Design review of an antibody Fv against a DUF427 domain-containing protein

This site on the DUF427 domain-containing protein posed a problem of mixed chemistry. Acidic, basic and aromatic side chains lay close together across its strands and loops, so a binder had to cover nonpolar surface while leaving polar groups with partners or access to water. All structures and binding outcomes described here were computed predictions, not measurements.

Target sequence: MSDTTAERTHSVTTEPAVHRVRVLAGDQVLADSTRAVVLHETNHADRYYLPREDVNWDLLQETSSASHCPVKGDADDYWSLKSDPDTDVAWSYPTPFDYLQSIAGHVAFYSERVQVDAAELLPR

Starting Fv: VH: QVQLVQSGAEVKKPGSSVKVSCKASGYTFNAYAISWVRQAPGQGLEWIGGIYTKLSTTNYNAKFQGRVTITVDKSTTTAYMELSSLRSEDTAVYFCARVELLPDYSYIDVWGQGTTVTVSS VL: DIQMTQSPSSLSASVGDRVTITCKASQSISYYLAWYQQKPGKAPKFLIYAGYFLGSGVPDRFSGSGSGTDFTLTISSLQPEDFATYFCQQSYTSPYTFGQGTKLEIK

Predicted complex (target, then binder):
Amino acid sequence: MSDTTAERTHSVTTEPAVHRVRVLAGDQVLADSTRAVVLHETNHADRYYLPREDVNWDLLQETSSASHCPVKGDADDYWSLKSDPDTDVAWSYPTPFDYLQSIAGHVAFYSERVQVDAAELLPR
Amino acid sequence: QVQLVQSGAEVKKPGSSVKVSCKASGYTFNAYAISWVRQAPGQGLEWIGGIYTKLSTTNYNAKFQGRVTITVDKSTTTAYMELSSLRSEDTAVYFCARVELLPDYSYIDVWGQGTTVTVSS
Amino acid sequence: DIQMTQSPSSLSASVGDRVTITCKASQSISYYLAWYQQKPGKAPKFLIYAGYFLGSGVPDRFSGSGSGTDFTLTISSLQPEDFATYFCQQSYTSPYTFGQGTKLEIK
């Protein structure tokens, strides 16, 4: 057999985001950060993890959702919009695995549900 | 109670189209995606495509690209799958399914009852 | 496309037996594997996501293991209601392909 199938390695890495990151629901700004950490994961769109101090908590409420990622740890903190309380829009890994300490306690947003802008057009 | 209730069986001629509906109830429609999967007689399951309901973003199996359209009507919490240019090999039971969306993982957690589509001359 | 190959294609077992079904991916899918149960004439039913997390209401006699390319579903003590066909599905790369199924018959 000459058919060789190379096994792709699943990779999760982080680095400081190079651009300002803004998160919007309609015209409301949910978060605005120049200190985001971008998470790159094989076969996934990038996720932006923002410091909690850069999040507009007045617009969000905690939910009871939780999940486990075999390669990241426990996402024990979730939030929805106060205006749409039944749909989570954000999560956090308060105690991720050691290699991901850069995202510990940071907040990421579902780009499937809210607008996440990380374009070069926004200066730091 | 979470339910996905699909439209009734269809008998179609080759070259025609079919549109199957999937009425969702008992949960927040926009918080989940909808996937479509088919099963030909005596065969396994084949993923057709899916839709993120909140933003109506679709993802199709390339095998069906150009023949399938998946849509949602948020006001009636109903998903639709339309398959065109039908062939006899499209004879199958068509399932809609609710997709749970975790931060970096998704999976089907609830299935509709299935809709039998028979394509014959 | 990622090919998902299940083994065996069918098996017969007695109530109380330990049953193992395998699913092999043609390339690494990390942990992106789900298991489903389908009884004759019914829609599939969700069992396990991410290779080993049980769905709500799934009996604890079901367990999953594996990562990368090789995954297993185990039923620790087979019950009469476990007669069904079992499917794996990868959710790593579109199209999200299923295995061909394993038919479990109860003696």

Binder residues are marked HC (heavy chain) or LC (light chain) and numbered sequentially along each chain; unmarked residues belong to the target. At the start, CDR-H3 lay against R47, K72, Y78 and W91, CDR-H2 met E112 and R113, and the light chain covered H10, N43, H44 and the region around P70.

The first variant carried HC S106Y, in CDR-H3, and its predicted result was a large setback. The serine had made no consistent contact with the target, and with tyrosine the complex could not be modelled reliably. The bulky ring may have disturbed the loop's shape, but no contacts were available to confirm that.

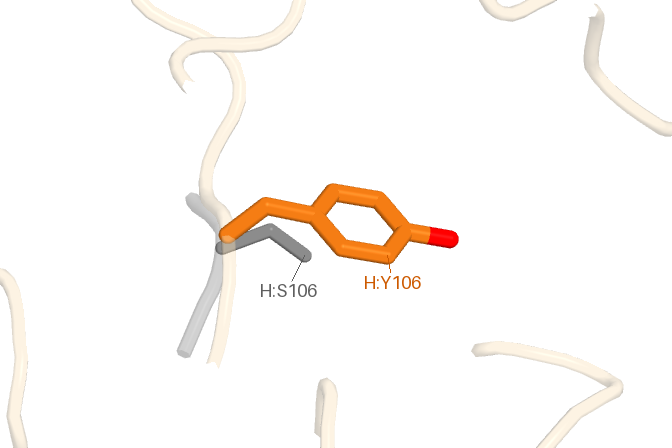
HC S106Y, with no target residue near enough to draw; close-ups show the old side chain in gray, the new in orange and target residues in blue. Dashes in these pictures mark polar contacts in a single prediction; a bond that most other predictions lack is treated as absent in the text.

With LC T93I included in CDR-L3, the binder was expected to outbind the starting design, and this variant became the baseline. Threonine had hydrogen-bonded to N43, whereas isoleucine only grazed it. That bond was apparently dispensable, although the contacts did not explain the gain.

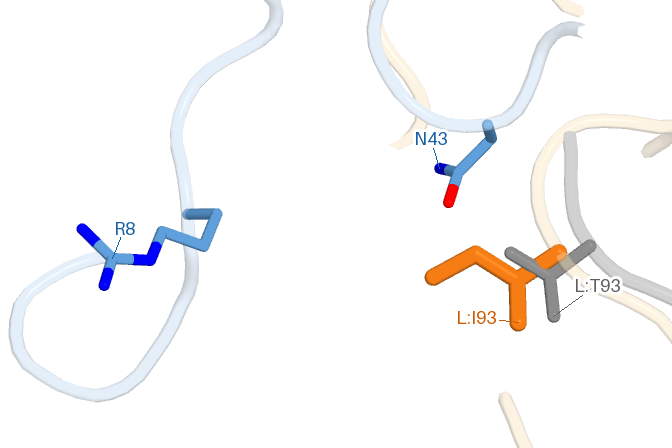
LC T93I beside target R8 and N43.

Once HC A31D was introduced into CDR-H1, predicted binding became far weaker. The backbone hydrogen bond to R113 survived, but alanine's contact with T87 was lost, as was that of HC P103 with Y110. Because T87 sits between D86 and D88, the added carboxylate was probably repelled by this acidic stretch.

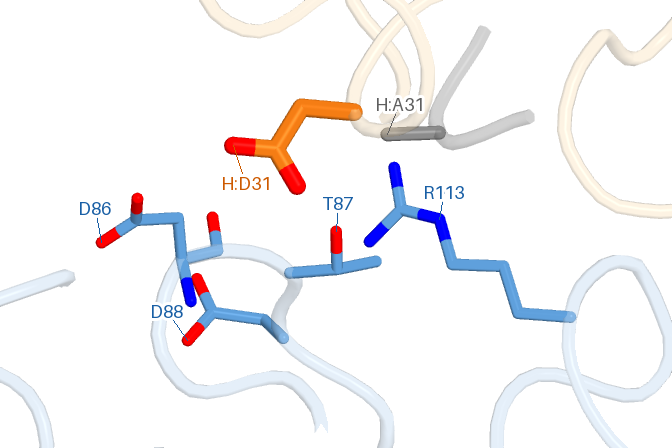
HC A31D with target D86, T87, D88 and R113.

For LC S30N, in CDR-L1, the prediction was a setback. Serine and asparagine both rested against H10, so the larger amide found no new partner. The contacts left the loss unexplained.

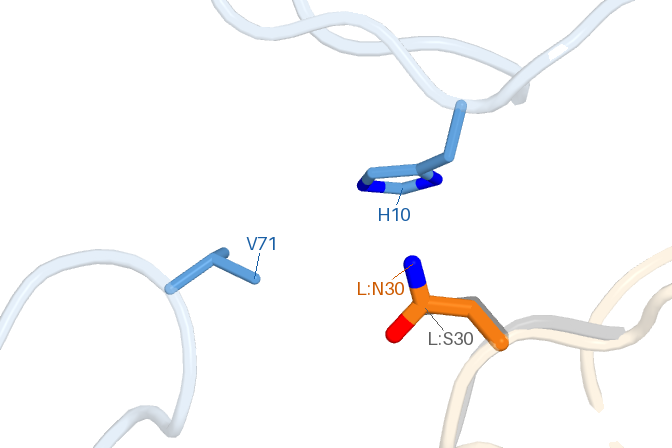
LC S30N near target H10 and V71.

With LC Y32V in CDR-L1, the binder was expected to track the baseline closely, and the mutation was not kept. Tyrosine had lain against H10 and H44 and hydrogen-bonded to E41 and H44; valine held no lasting contact. LC F53 also left H68. However, LC Y31 gained a hydrogen bond to E41 and contact with C69, and HC Y105 bonded to the H68 backbone, which may have offset the losses.

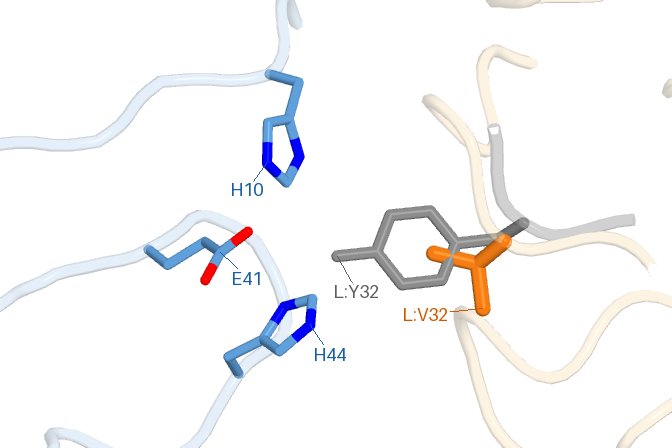
LC Y32V with target H10, E41 and H44.

Once HC L102P was introduced into CDR-H3, the Fv became a weaker binder in the prediction. Both residues only brushed Y110, and the decline came despite a new hydrogen bond from HC Y105 to the H68 backbone. Proline restricts the backbone and removes its amide hydrogen, so the cost may have lain in loop geometry.

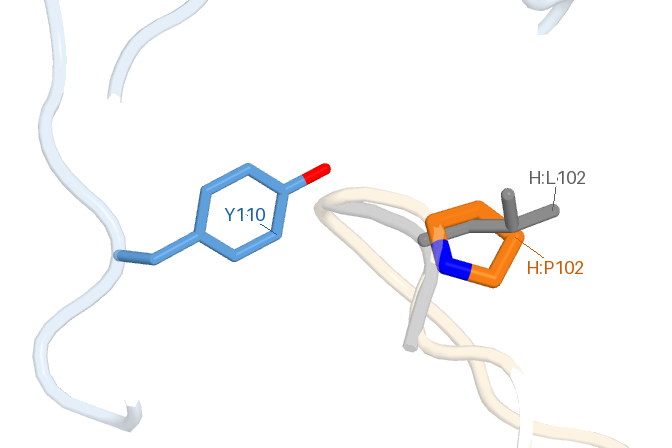
HC L102P beside target Y110.

HC D104V, also in CDR-H3, amounted to a large predicted setback. In the baseline, aspartate formed a salt bridge with K72, a hydrogen bond to Y93 and a backbone hydrogen bond to H44. The valine variant gave no dependable placement on the target. Valine cannot supply those side-chain bonds, which likely outweighed any repulsion between the aspartate and nearby E41.

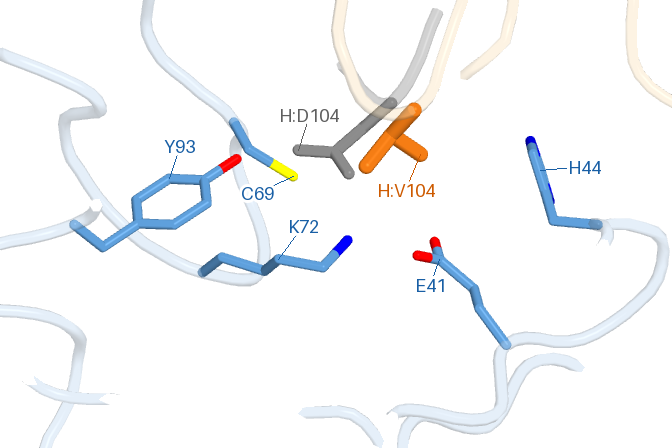
HC D104V among target E41, H44, C69, K72 and Y93.

As long as it carried LC Y92L in CDR-L3, the binder was expected to underperform the baseline. Tyrosine had both leaned on H10 and hydrogen-bonded to it, while leucine settled against N43. LC S30 picked up a hydrogen bond to H10, but HC P103 lost contact with Y110. A polar aromatic side chain seemed to suit the histidine better than an aliphatic one.

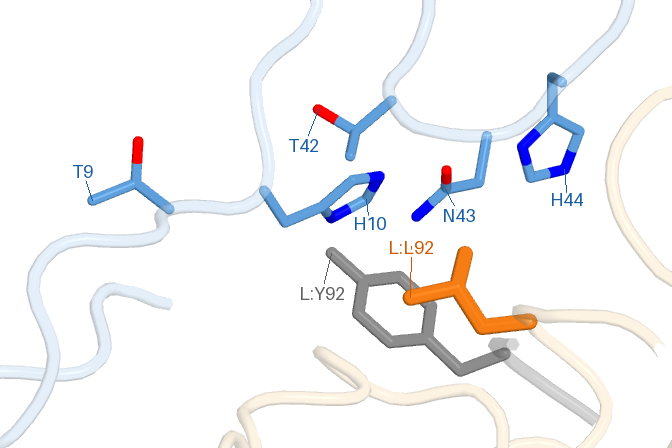
LC Y92L with target T9, H10, T42, N43 and H44.

Once LC Y32R was introduced into CDR-L1, predicted binding tightened, and the mutation joined LC T93I in the baseline. Arginine gave up tyrosine's contact with H10 but stayed against H44, formed a salt bridge with E41 and hydrogen-bonded to the backbone of T42 and N43. Elsewhere, LC Y31 bonded to E41, HC Y105 bonded to the H68 backbone and LC Y52 met P70, while HC D104 lost its bond to H44 and LC F53 left H68. Since valine had matched tyrosine here, the gain plausibly came from what arginine added: a positive charge and hydrogen-bond donors facing an acid and backbone carbonyls.

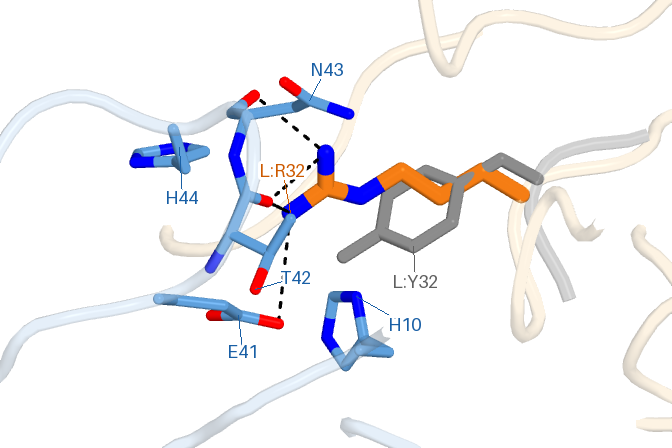
LC Y32R with target H10, E41, T42, N43 and H44.

HC K54I, in CDR-H2, was computed to be a neutral change and was not carried forward. Lysine had only skimmed E112 and R113 in the baseline, whereas isoleucine sat against R113. The light chain gained contacts with H68 and C69, but HC P103 lost Y78, HC Y105 lost its bond to H68 and LC R32 lost H44. These shifts may have roughly cancelled.

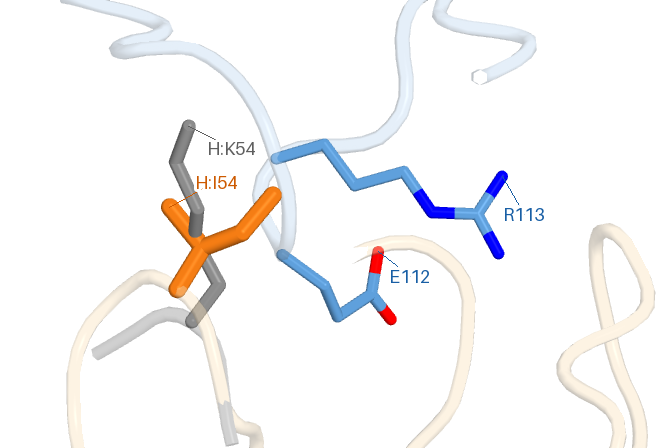
HC K54I beside target E112 and R113.

With HC P103Y in CDR-H3, the binder was expected to fall far short of the baseline. Proline had nestled against Y78, W91 and Y110 while its backbone hydrogen-bonded to R47. No reliable binding arrangement emerged for tyrosine, suggesting that this aromatic cluster suited a compact, rigid residue.

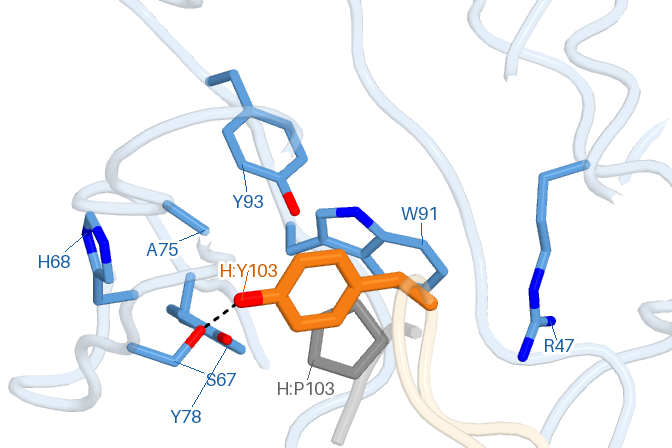
HC P103Y with target residues including R47, Y78, W91 and Y93.

Once HC L55F was introduced into CDR-H2, the Fv became a far tighter binder in the prediction, and this variant became the baseline. Leucine had made only glancing contact with S111 and E112. Phenylalanine lay across E112, R113 and V114, and HC L101 gained contact with E112. The broad ring probably covered the valine and the nonpolar stems of the charged residues, showing how even a charged loop can offer packing surface.

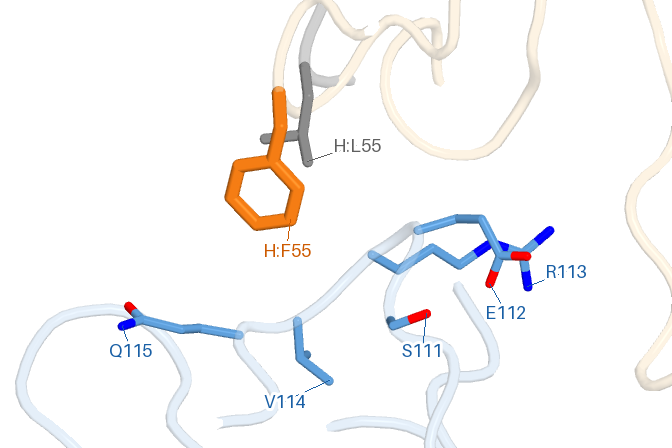
HC L55F along target S111, E112, R113, V114 and Q115.

For HC L101I, in CDR-H3, the predicted change was neutral, and leucine stayed. Isoleucine kept the contact with E112 but exchanged a backbone hydrogen bond to Y110 for packing against it. HC E100 gained a salt bridge with R113 as HC F55 lost contact with that residue, apparently an even trade.

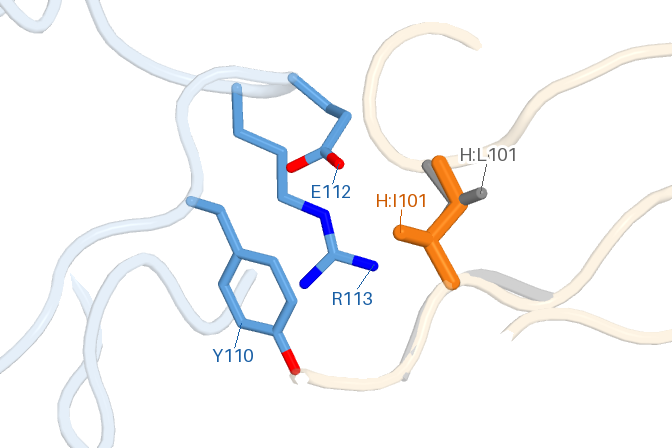
HC L101I with target Y110, E112 and R113.

With HC P103Y placed in the baseline that now held HC F55, the binder was expected to underperform by a wide margin. Tyrosine kept the backbone bond to R47 and contact with W91, reached S67, C69 and A75, and added hydrogen bonds to H68, C69, Y93 and Y110. Other gains included a salt bridge between HC E100 and R113. Yet proline's packing against Y78 and Y110 disappeared, HC F55 lost E112 and R113, and HC D104 lost C69. Fitting the larger ring probably displaced interactions worth more than the new ones.

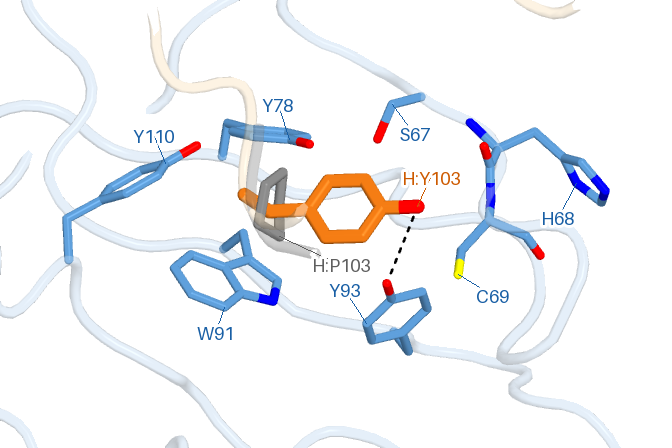
HC P103Y among target S67, H68, C69, Y78, W91, Y93 and Y110.

The best design combined LC T93I, LC Y32R and HC L55F. It was predicted to bind far better than the starting Fv, with a confidently modelled interface.

Final Fv: VH: QVQLVQSGAEVKKPGSSVKVSCKASGYTFNAYAISWVRQAPGQGLEWIGGIYTKFSTTNYNAKFQGRVTITVDKSTTTAYMELSSLRSEDTAVYFCARVELLPDYSYIDVWGQGTTVTVSS VL: DIQMTQSPSSLSASVGDRVTITCKASQSISYRLAWYQQKPGKAPKFLIYAGYFLGSGVPDRFSGSGSGTDFTLTISSLQPEDFATYFCQQSYISPYTFGQGTKLEIK

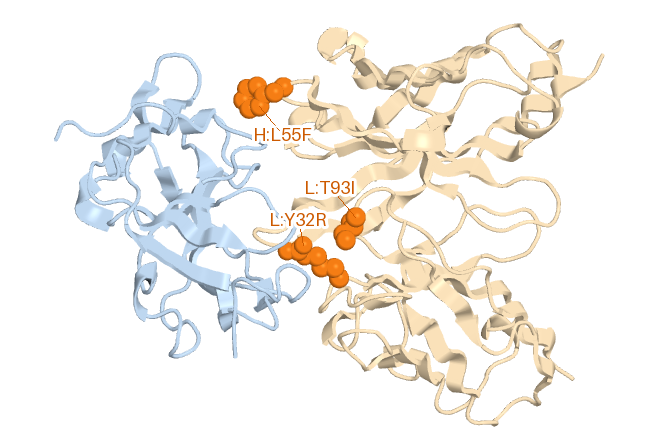
The whole final complex, with the target in pale blue, the binder in pale orange and side chains that differ from the start as orange spheres.

For this target, the predictions favored a CDR-H3 with compact proline at HC 103 against Y78, W91 and Y110, and aspartate at HC 104 to meet K72 and Y93. Around that core, they favored an aromatic ring at HC 55 over E112 to V114, arginine at LC 32 facing E41, and tyrosine at LC 92 against H10. Isoleucine was preferred at LC 93 for unclear reasons and merely tolerated at HC 54 and HC 101. The predictions argued against tyrosine's bulk at HC 103 or HC 106, an acid at HC 31, proline at HC 102, asparagine at LC 30, and aliphatic replacements at HC 104 or LC 92.